Student: How does a binder grip a patch that mixes greasy side chains, charges and exposed backbone? That is the problem at this site on a CoA-binding protein from Vulcanisaeta.

The target is: MDPKLEVLFNPGTVALIGATLREGSVGAVITRTLLEKFKGEVYLVNPSYNELLGRKVYKSVLDVPGNVDLAIIVTPAPTVPRIMRECAMKGVRVAIIISGGFSETGGIWR

The starting nanobody is: DVQLQASGGGSVQAGGSLRLSCVASQNIVEKYTMGWYRQVPGSQRERVALINGDFINYAGSVEGRFTISRDNAKNSIYLQMNNLKPEDSAVYYCRALRNNDYWGQGTQVTVSS

This is the structural model for those sequences.
Amino acid sequence: MDPKLEVLFNPGTVALIGATLREGSVGAVITRTLLEKFKGEVYLVNPSYNELLGRKVYKSVLDVPGNVDLAIIVTPAPTVPRIMRECAMKGVRVAIIISGGFSETGGIWR
Amino acid sequence: DVQLQASGGGSVQAGGSLRLSCVASQNIVEKYTMGWYRQVPGSQRERVALINGDFINYAGSVEGRFTISRDNAKNSIYLQMNNLKPEDSAVYYCRALRNNDYWGQGTQVTVSS
Repeated sequence: MDPKLEVLFNPGTVALIGATLREGSVGAVITRTLLEKFKGEVYLVNPSYNELLGRKVYKSVLDVPGNVDLAIIVTPAPTVPRIMRECAMKGVRVAIIISGGFSETGGIWR
Repeated sequence: DVQLQASGGGSVQAGGSLRLSCVASQNIVEKYTMGWYRQVPGSQRERVALINGDFINYAGSVEGRFTISRDNAKNSIYLQMNNLKPEDSAVYYCRALRNNDYWGQGTQVTVSS
């Protein structure tokens, strides 16, 4: 009935790039929050892990099965350009970058 | 539905070469991210190479030895595998990335010492 609810407010699939449980990290907060509160599919991505909290961890967003609607990127700023290229190859529809102000500078003239 | 048909596998001695082909049933090669994965018994499928436009992604273990390419007119992708090693032995699968994953049937590559 209302296509706005299906597309804009409830993405079916989220990829968390930089997923971790490392104490004190922003990634750990976001990992736990998504796993606790997001009702759709969550895919964890981090080349440093094979598994977190009993869930498979993928080495790249490219390895995630199926489509990805939203990518949340919580990796060090120098890694973001490469990760954005991988997201583009995957067909990710929306990316949110939490790695700091690097993305705003890159978006203006890059 | 998209159908992917992989071919070109076989047996070769170490140091040899093989070329894999994957033909798609629809005109998708230009628009989709496509490429190759491989699987050895007891392991998960691993990414080998992907291509989308001018962007190419290789696994580190094959970079410099393998080359992915595409032919939009033939709706096909290819994997040229040079300087093959026994650890390259696996079933190779073609993949197309869209709303769903599309996988071809595998083609066996066996590299003997």

Tutor: It has to cover the nonpolar groups while finding partners for any polar ones it buries. The target offers Leu62, Met89, Asp63 and Lys90 on helices, and a loop running through Val64, Pro65, Gly66 and Asn67. Numbering is sequential along each chain, not by an antibody scheme. Nothing is measured in a lab: every structure and effect here is a computed prediction.

Student: Each candidate is compared with the parent, the best design so far. What happens with T33N in CDR1 and N52L in CDR2?

Tutor: The modelled interaction gets much weaker. The binder's Thr33 lies against target Met89 and hydrogen-bonds to its backbone, while binder Asn52 grazes target Ala88 and Met89. The candidate has no reliable pose, and neither substitution can be blamed alone.

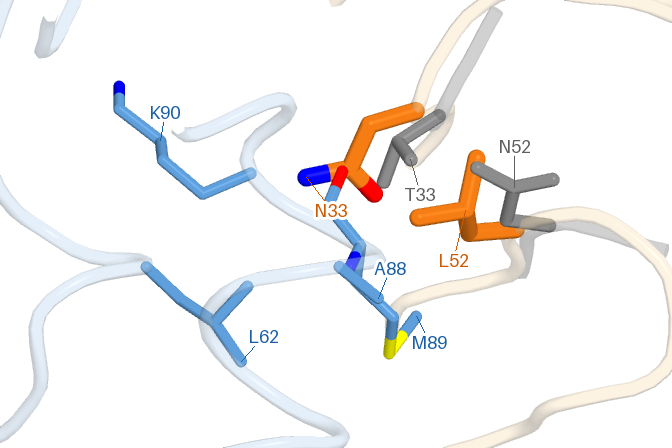
T33N and N52L on the parent's pose near target Leu62, Ala88, Met89 and Lys90, with old side chains gray, new ones orange and target residues blue. Dashes in these pictures mark polar contacts in a single prediction; the discussion ignores those that don't recur across predictions.

Student: What about R98H in CDR3?

Tutor: The calculation is indifferent. Arginine and histidine both only brush target Asn67, so there is probably little to gain or lose. The parent stays.

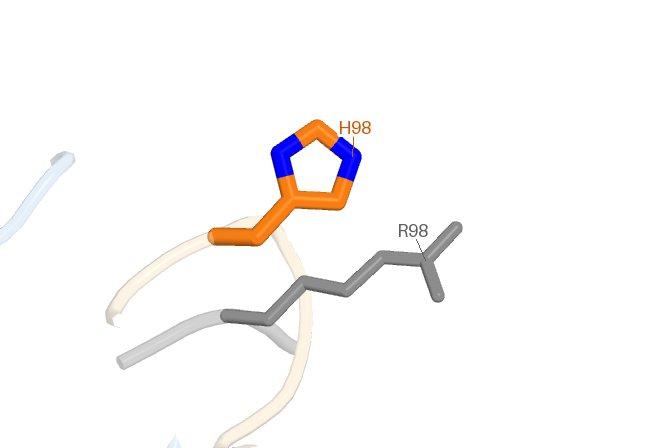
R98H, with no target residue close enough to draw.

Student: And D101E, also in CDR3?

Tutor: It is strongly disfavored by the calculation. The binder's Asp101 hydrogen-bonds to the backbone of target Gly66, and with glutamate no dependable pose emerges. The charge is the same, so the extra length may be awkward in this parent.

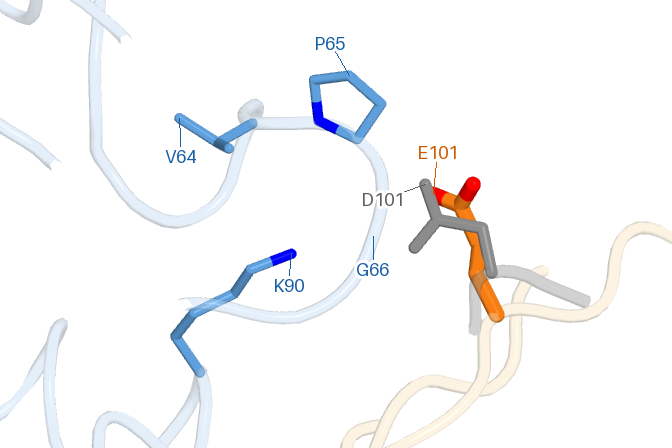
D101E on the parent's pose near target Val64, Pro65, Gly66 and Lys90.

Student: How do I51M and N57A fare together in CDR2?

Tutor: The predicted interaction weakens sharply. Binder Ile51 hardly reaches target Met89, whereas binder Asn57 rests on both Leu62 and Met89. Alanine could leave that patch uncovered, but the pose is uncertain and the two effects cannot be separated.

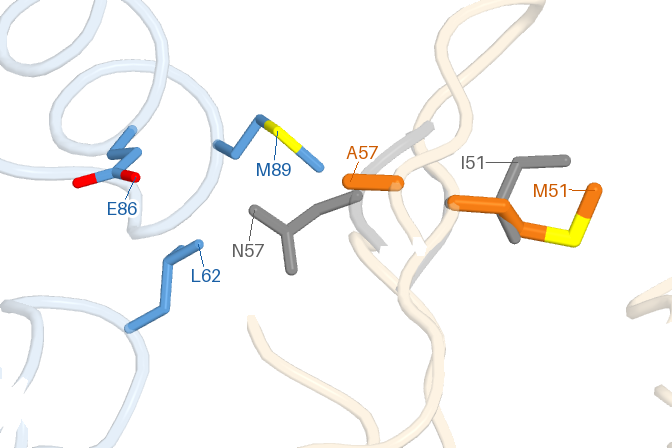
I51M and N57A near target Leu62, Glu86 and Met89.

Student: What does R95K do in CDR3?

Tutor: The modelled strength is about the same. Binder Arg95 hydrogen-bonds to the backbone of target Leu62 and Val64, while lysine makes no steady contact. The binder also loses the bonds from Tyr37 to target Leu62 and from Asp101 to target Gly66, and Leu97 leaves target Lys90. The contacts don't explain why this costs so little, and the parent stays.

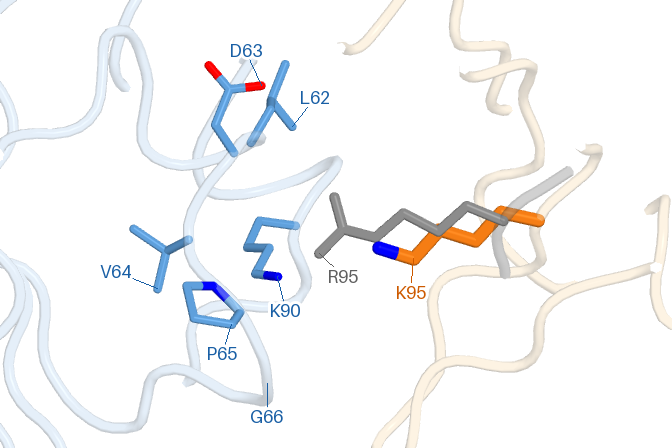
R95K near target Leu62, Asp63, Val64, Pro65, Gly66 and Lys90.

Student: And F55M in CDR2?

Tutor: The modelled interaction gets much stronger. Phenylalanine lies against target Arg85 and Met89, whereas methionine settles against Ala88 and Met89. A flexible chain may fit this helix surface better than a rigid ring. This candidate becomes the parent.

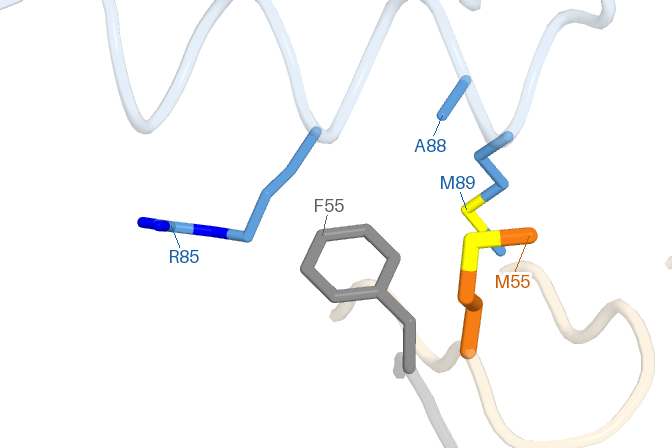
F55M near target Arg85, Ala88 and Met89.

Student: What comes of N99R in CDR3?

Tutor: The prediction hardly moves. Asparagine skims target Gly66 and Asn67, while the arginine residue hydrogen-bonds to Asn67 through its own backbone. Such exposed bonds may merely replace bonds to water. The substitution is not kept.

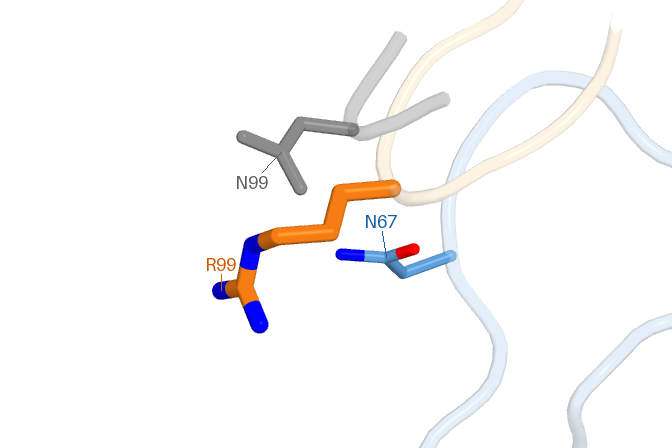
N99R beside target Asn67.

Student: How about D101Q?

Tutor: The calculation strongly disfavors it. In this parent, binder Asp101 rests on target Pro65. Glutamine gains a hydrogen bond to that residue's backbone, but binder Tyr37 loses its bond to target Asp63, and binder Arg95 its bond to the backbone of target Val64. Perhaps the negative charge helps hold the neighboring side chains in place.

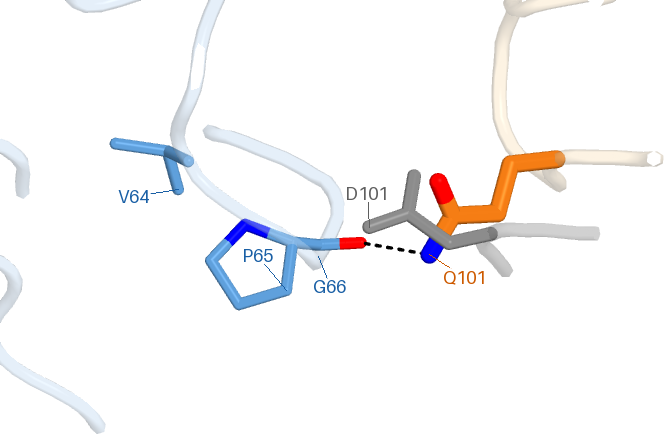
D101Q near target Val64, Pro65 and Gly66.

Student: What if T33V comes with R95E?

Tutor: The modelled interaction is far weaker, with no trustworthy pose. Valine lacks the hydroxyl that binder Thr33 offers to the backbone of target Met89. Glutamate removes the like-charge pairing with target Lys90, but cannot donate arginine's hydrogen bonds to the Leu62 and Val64 backbone. Either substitution, or both, could be responsible.

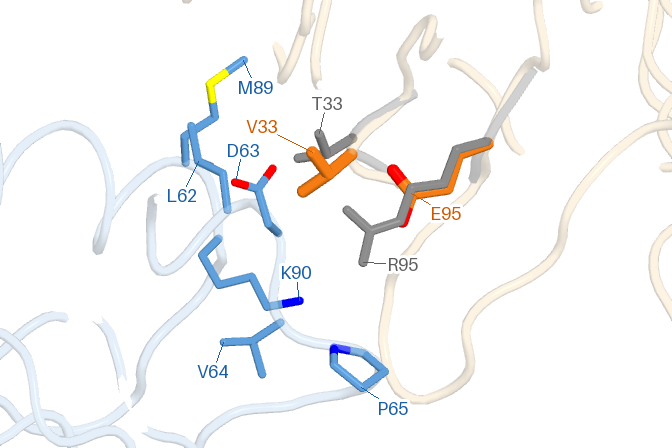
T33V and R95E on the parent's pose near target Leu62, Asp63, Val64, Pro65, Met89 and Lys90.

Student: And T33M with I51K?

Tutor: This pair is favored by the calculation. Binder Met33 gives up threonine's hydrogen bond and covers target Leu62 and Met89, while binder Asn52 now bonds to the Met89 backbone. Binder Lys51, like isoleucine, only grazes Met89. The binder's Met55 loses contact with target Ala88, and its Leu97 with target Lys90. Better nonpolar coverage is a plausible reason, though neither substitution is isolated. Both enter the parent.

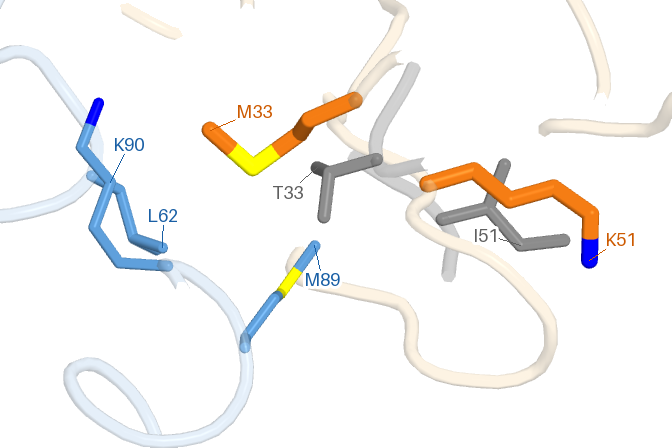
T33M and I51K near target Leu62, Met89 and Lys90.

Student: What does L50Y do in CDR2?

Tutor: It makes the predicted interaction much weaker. Binder Leu50 only lightly touches target Leu62 and Met89, yet tyrosine leaves no convincing pose. There may be too little room for a ring.

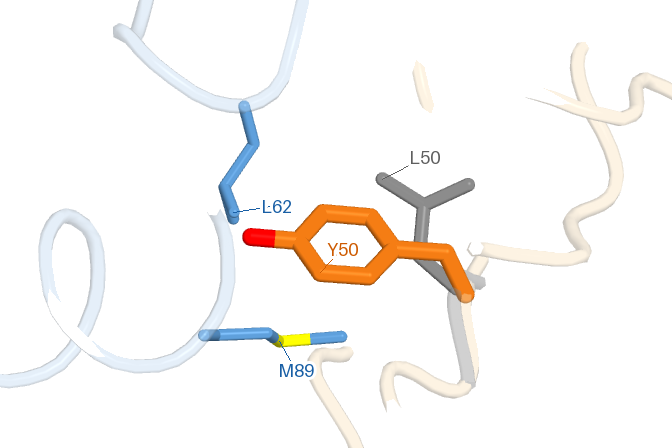
L50Y on the parent's pose near target Leu62 and Met89.

Student: What does D101E do in the current parent?

Tutor: This time the modelled interaction is essentially unchanged. Aspartate and glutamate both rest on target Pro65. In the starting design the aspartate bonded to the backbone of target Gly66, which may have demanded a more exact length. A substitution's effect can depend on its parent. Asp101 stays in the binder.

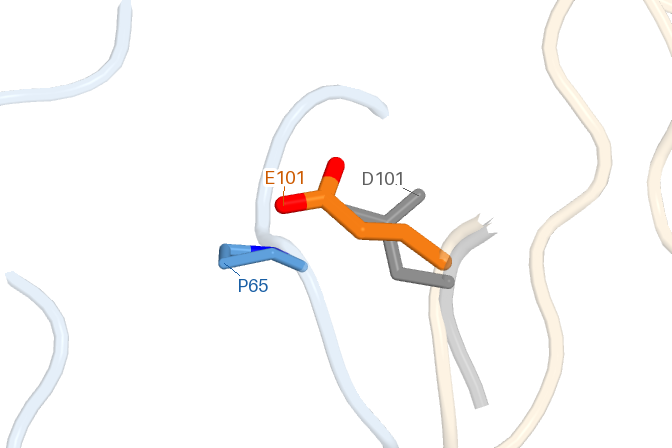
D101E beside target Pro65.

Student: And L97N in CDR3?

Tutor: The modelled interaction gets stronger. Leucine simply lies against target Pro65, while asparagine hydrogen-bonds to the Pro65 backbone and to target Lys90. Binder Met55 also regains target Ala88. An amide can both donate and accept hydrogen bonds, which seems to suit this polar spot. This is the new parent.

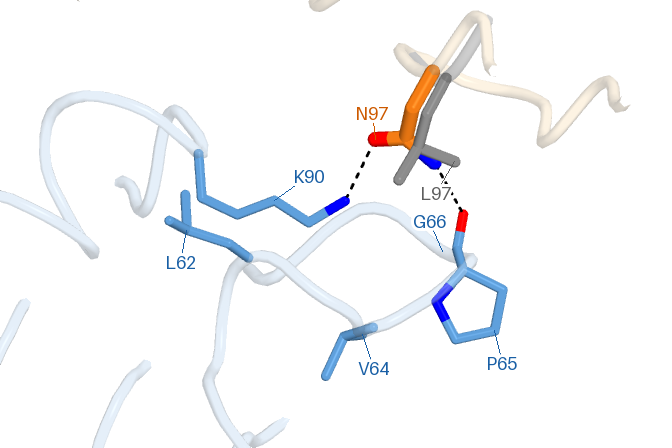
L97N near target Leu62, Val64, Pro65, Gly66 and Lys90.

Student: How does N57R fare?

Tutor: The calculation disfavors it. Asparagine covers target Leu62 and Met89, whereas arginine reaches to target Glu86 and forms a salt bridge. Binder Met33, Arg47 and Leu50 gain contacts with target Lys90, Asp63 and Met89 respectively, but binder Asn52 no longer lies against Met89. An exposed salt bridge apparently does not repay the lost fit.

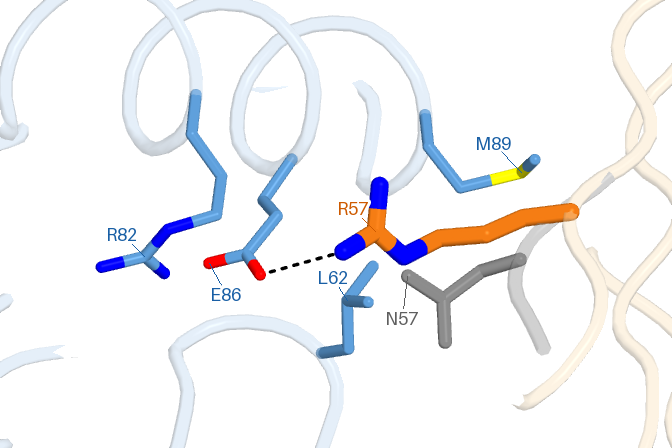
N57R near target Leu62, Arg82, Glu86 and Met89.

Student: What about R98H in this parent?

Tutor: Again the calculation shows no preference. Either side chain just skims target Asn67, and the binder keeps Arg98.

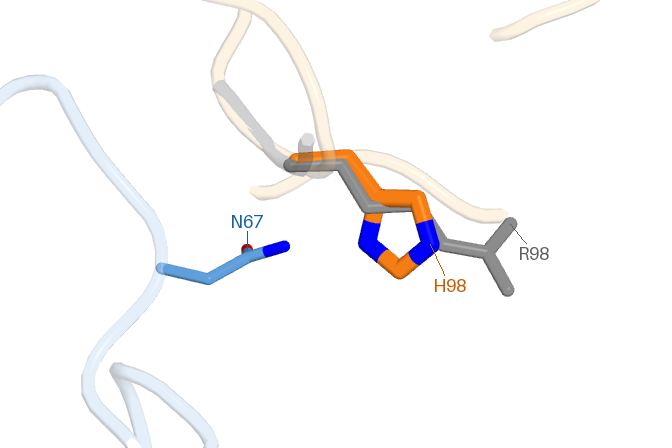
R98H beside target Asn67.

Student: And L50M?

Tutor: The predicted interaction holds level. Leucine now rests on target Leu62, while methionine only brushes target Met89. Binder Met33 gains contact with target Lys90, and binder Asn52 stops lying against Met89. A flexible chain seems to be accommodated where tyrosine's ring is not, but the parent stays.

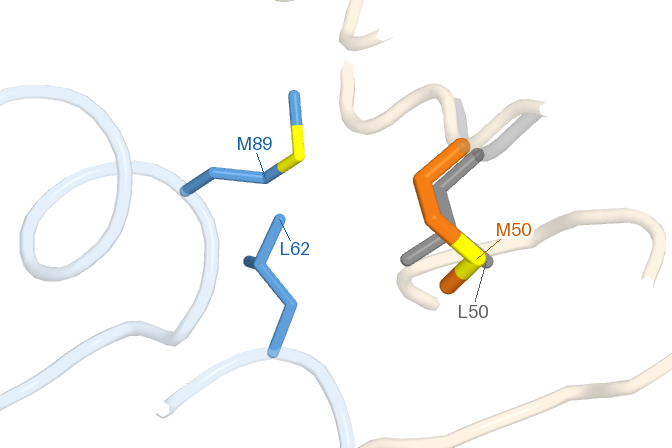
L50M near target Leu62 and Met89.

Student: What happens with M55A?

Tutor: It makes little difference to the modelled interaction. Alanine keeps the contact with target Met89 and loses the one with Ala88. So the gain from F55M may owe more to removing the ring than to adding methionine, although the parents differ. The binder keeps Met55.

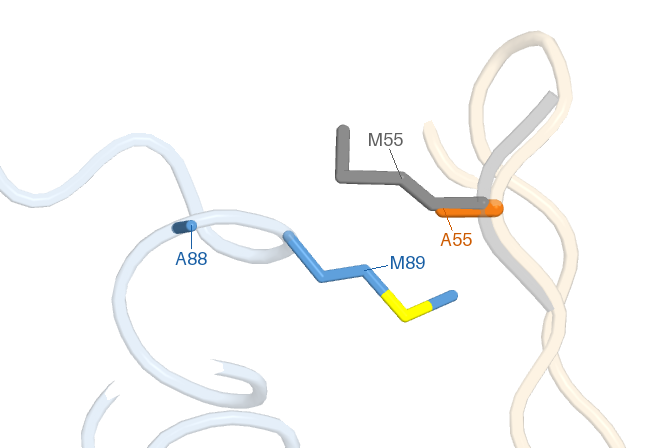
M55A near target Ala88 and Met89.

Student: Which design comes out best overall?

Tutor: The one carrying F55M, T33M, I51K and L97N. Its modelled interaction is much stronger than the starting design's, and its interface is predicted with confidence.

Its sequence is: DVQLQASGGGSVQAGGSLRLSCVASQNIVEKYMMGWYRQVPGSQRERVALKNGDMINYAGSVEGRFTISRDNAKNSIYLQMNNLKPEDSAVYYCRANRNNDYWGQGTQVTVSS

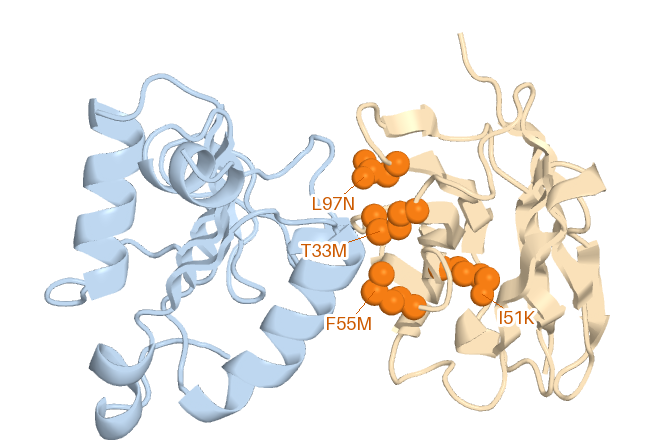
The final complex, with the target pale blue, the binder pale orange and side chains that differ from the start as orange spheres.

Student: So what does this target want from a binder?

Tutor: The predictions favor close coverage of target Leu62 and Met89, supplied by binder Met33, Leu50, Asn52, Met55 and Asn57. Methionine suits position 33, though it comes paired with Lys51. Position 50 accepts leucine or methionine, and 55 accepts methionine or alanine, while the aromatic rings tried at both are disfavored. At 57, the compact asparagine is preferred to an arginine that reaches away.

Around that patch, the predictions favor polar partners. Binder Asn97 bonds to target Lys90 and the Pro65 backbone, and binder Asn52 to the Met89 backbone. Framework Tyr37 and Arg47 hold target Asp63 by a hydrogen bond and a salt bridge, though neither is varied. Binder Arg95 bonds to the backbone of target Leu62 and Val64, with lysine tolerated in the starting design. Position 101 appears to want an acid, most dependably aspartate, and disfavors glutamine. The substitutions at binder positions 98 and 99 matter little. Avoid trading the fit over target Leu62 and Met89 for a salt bridge at the edge.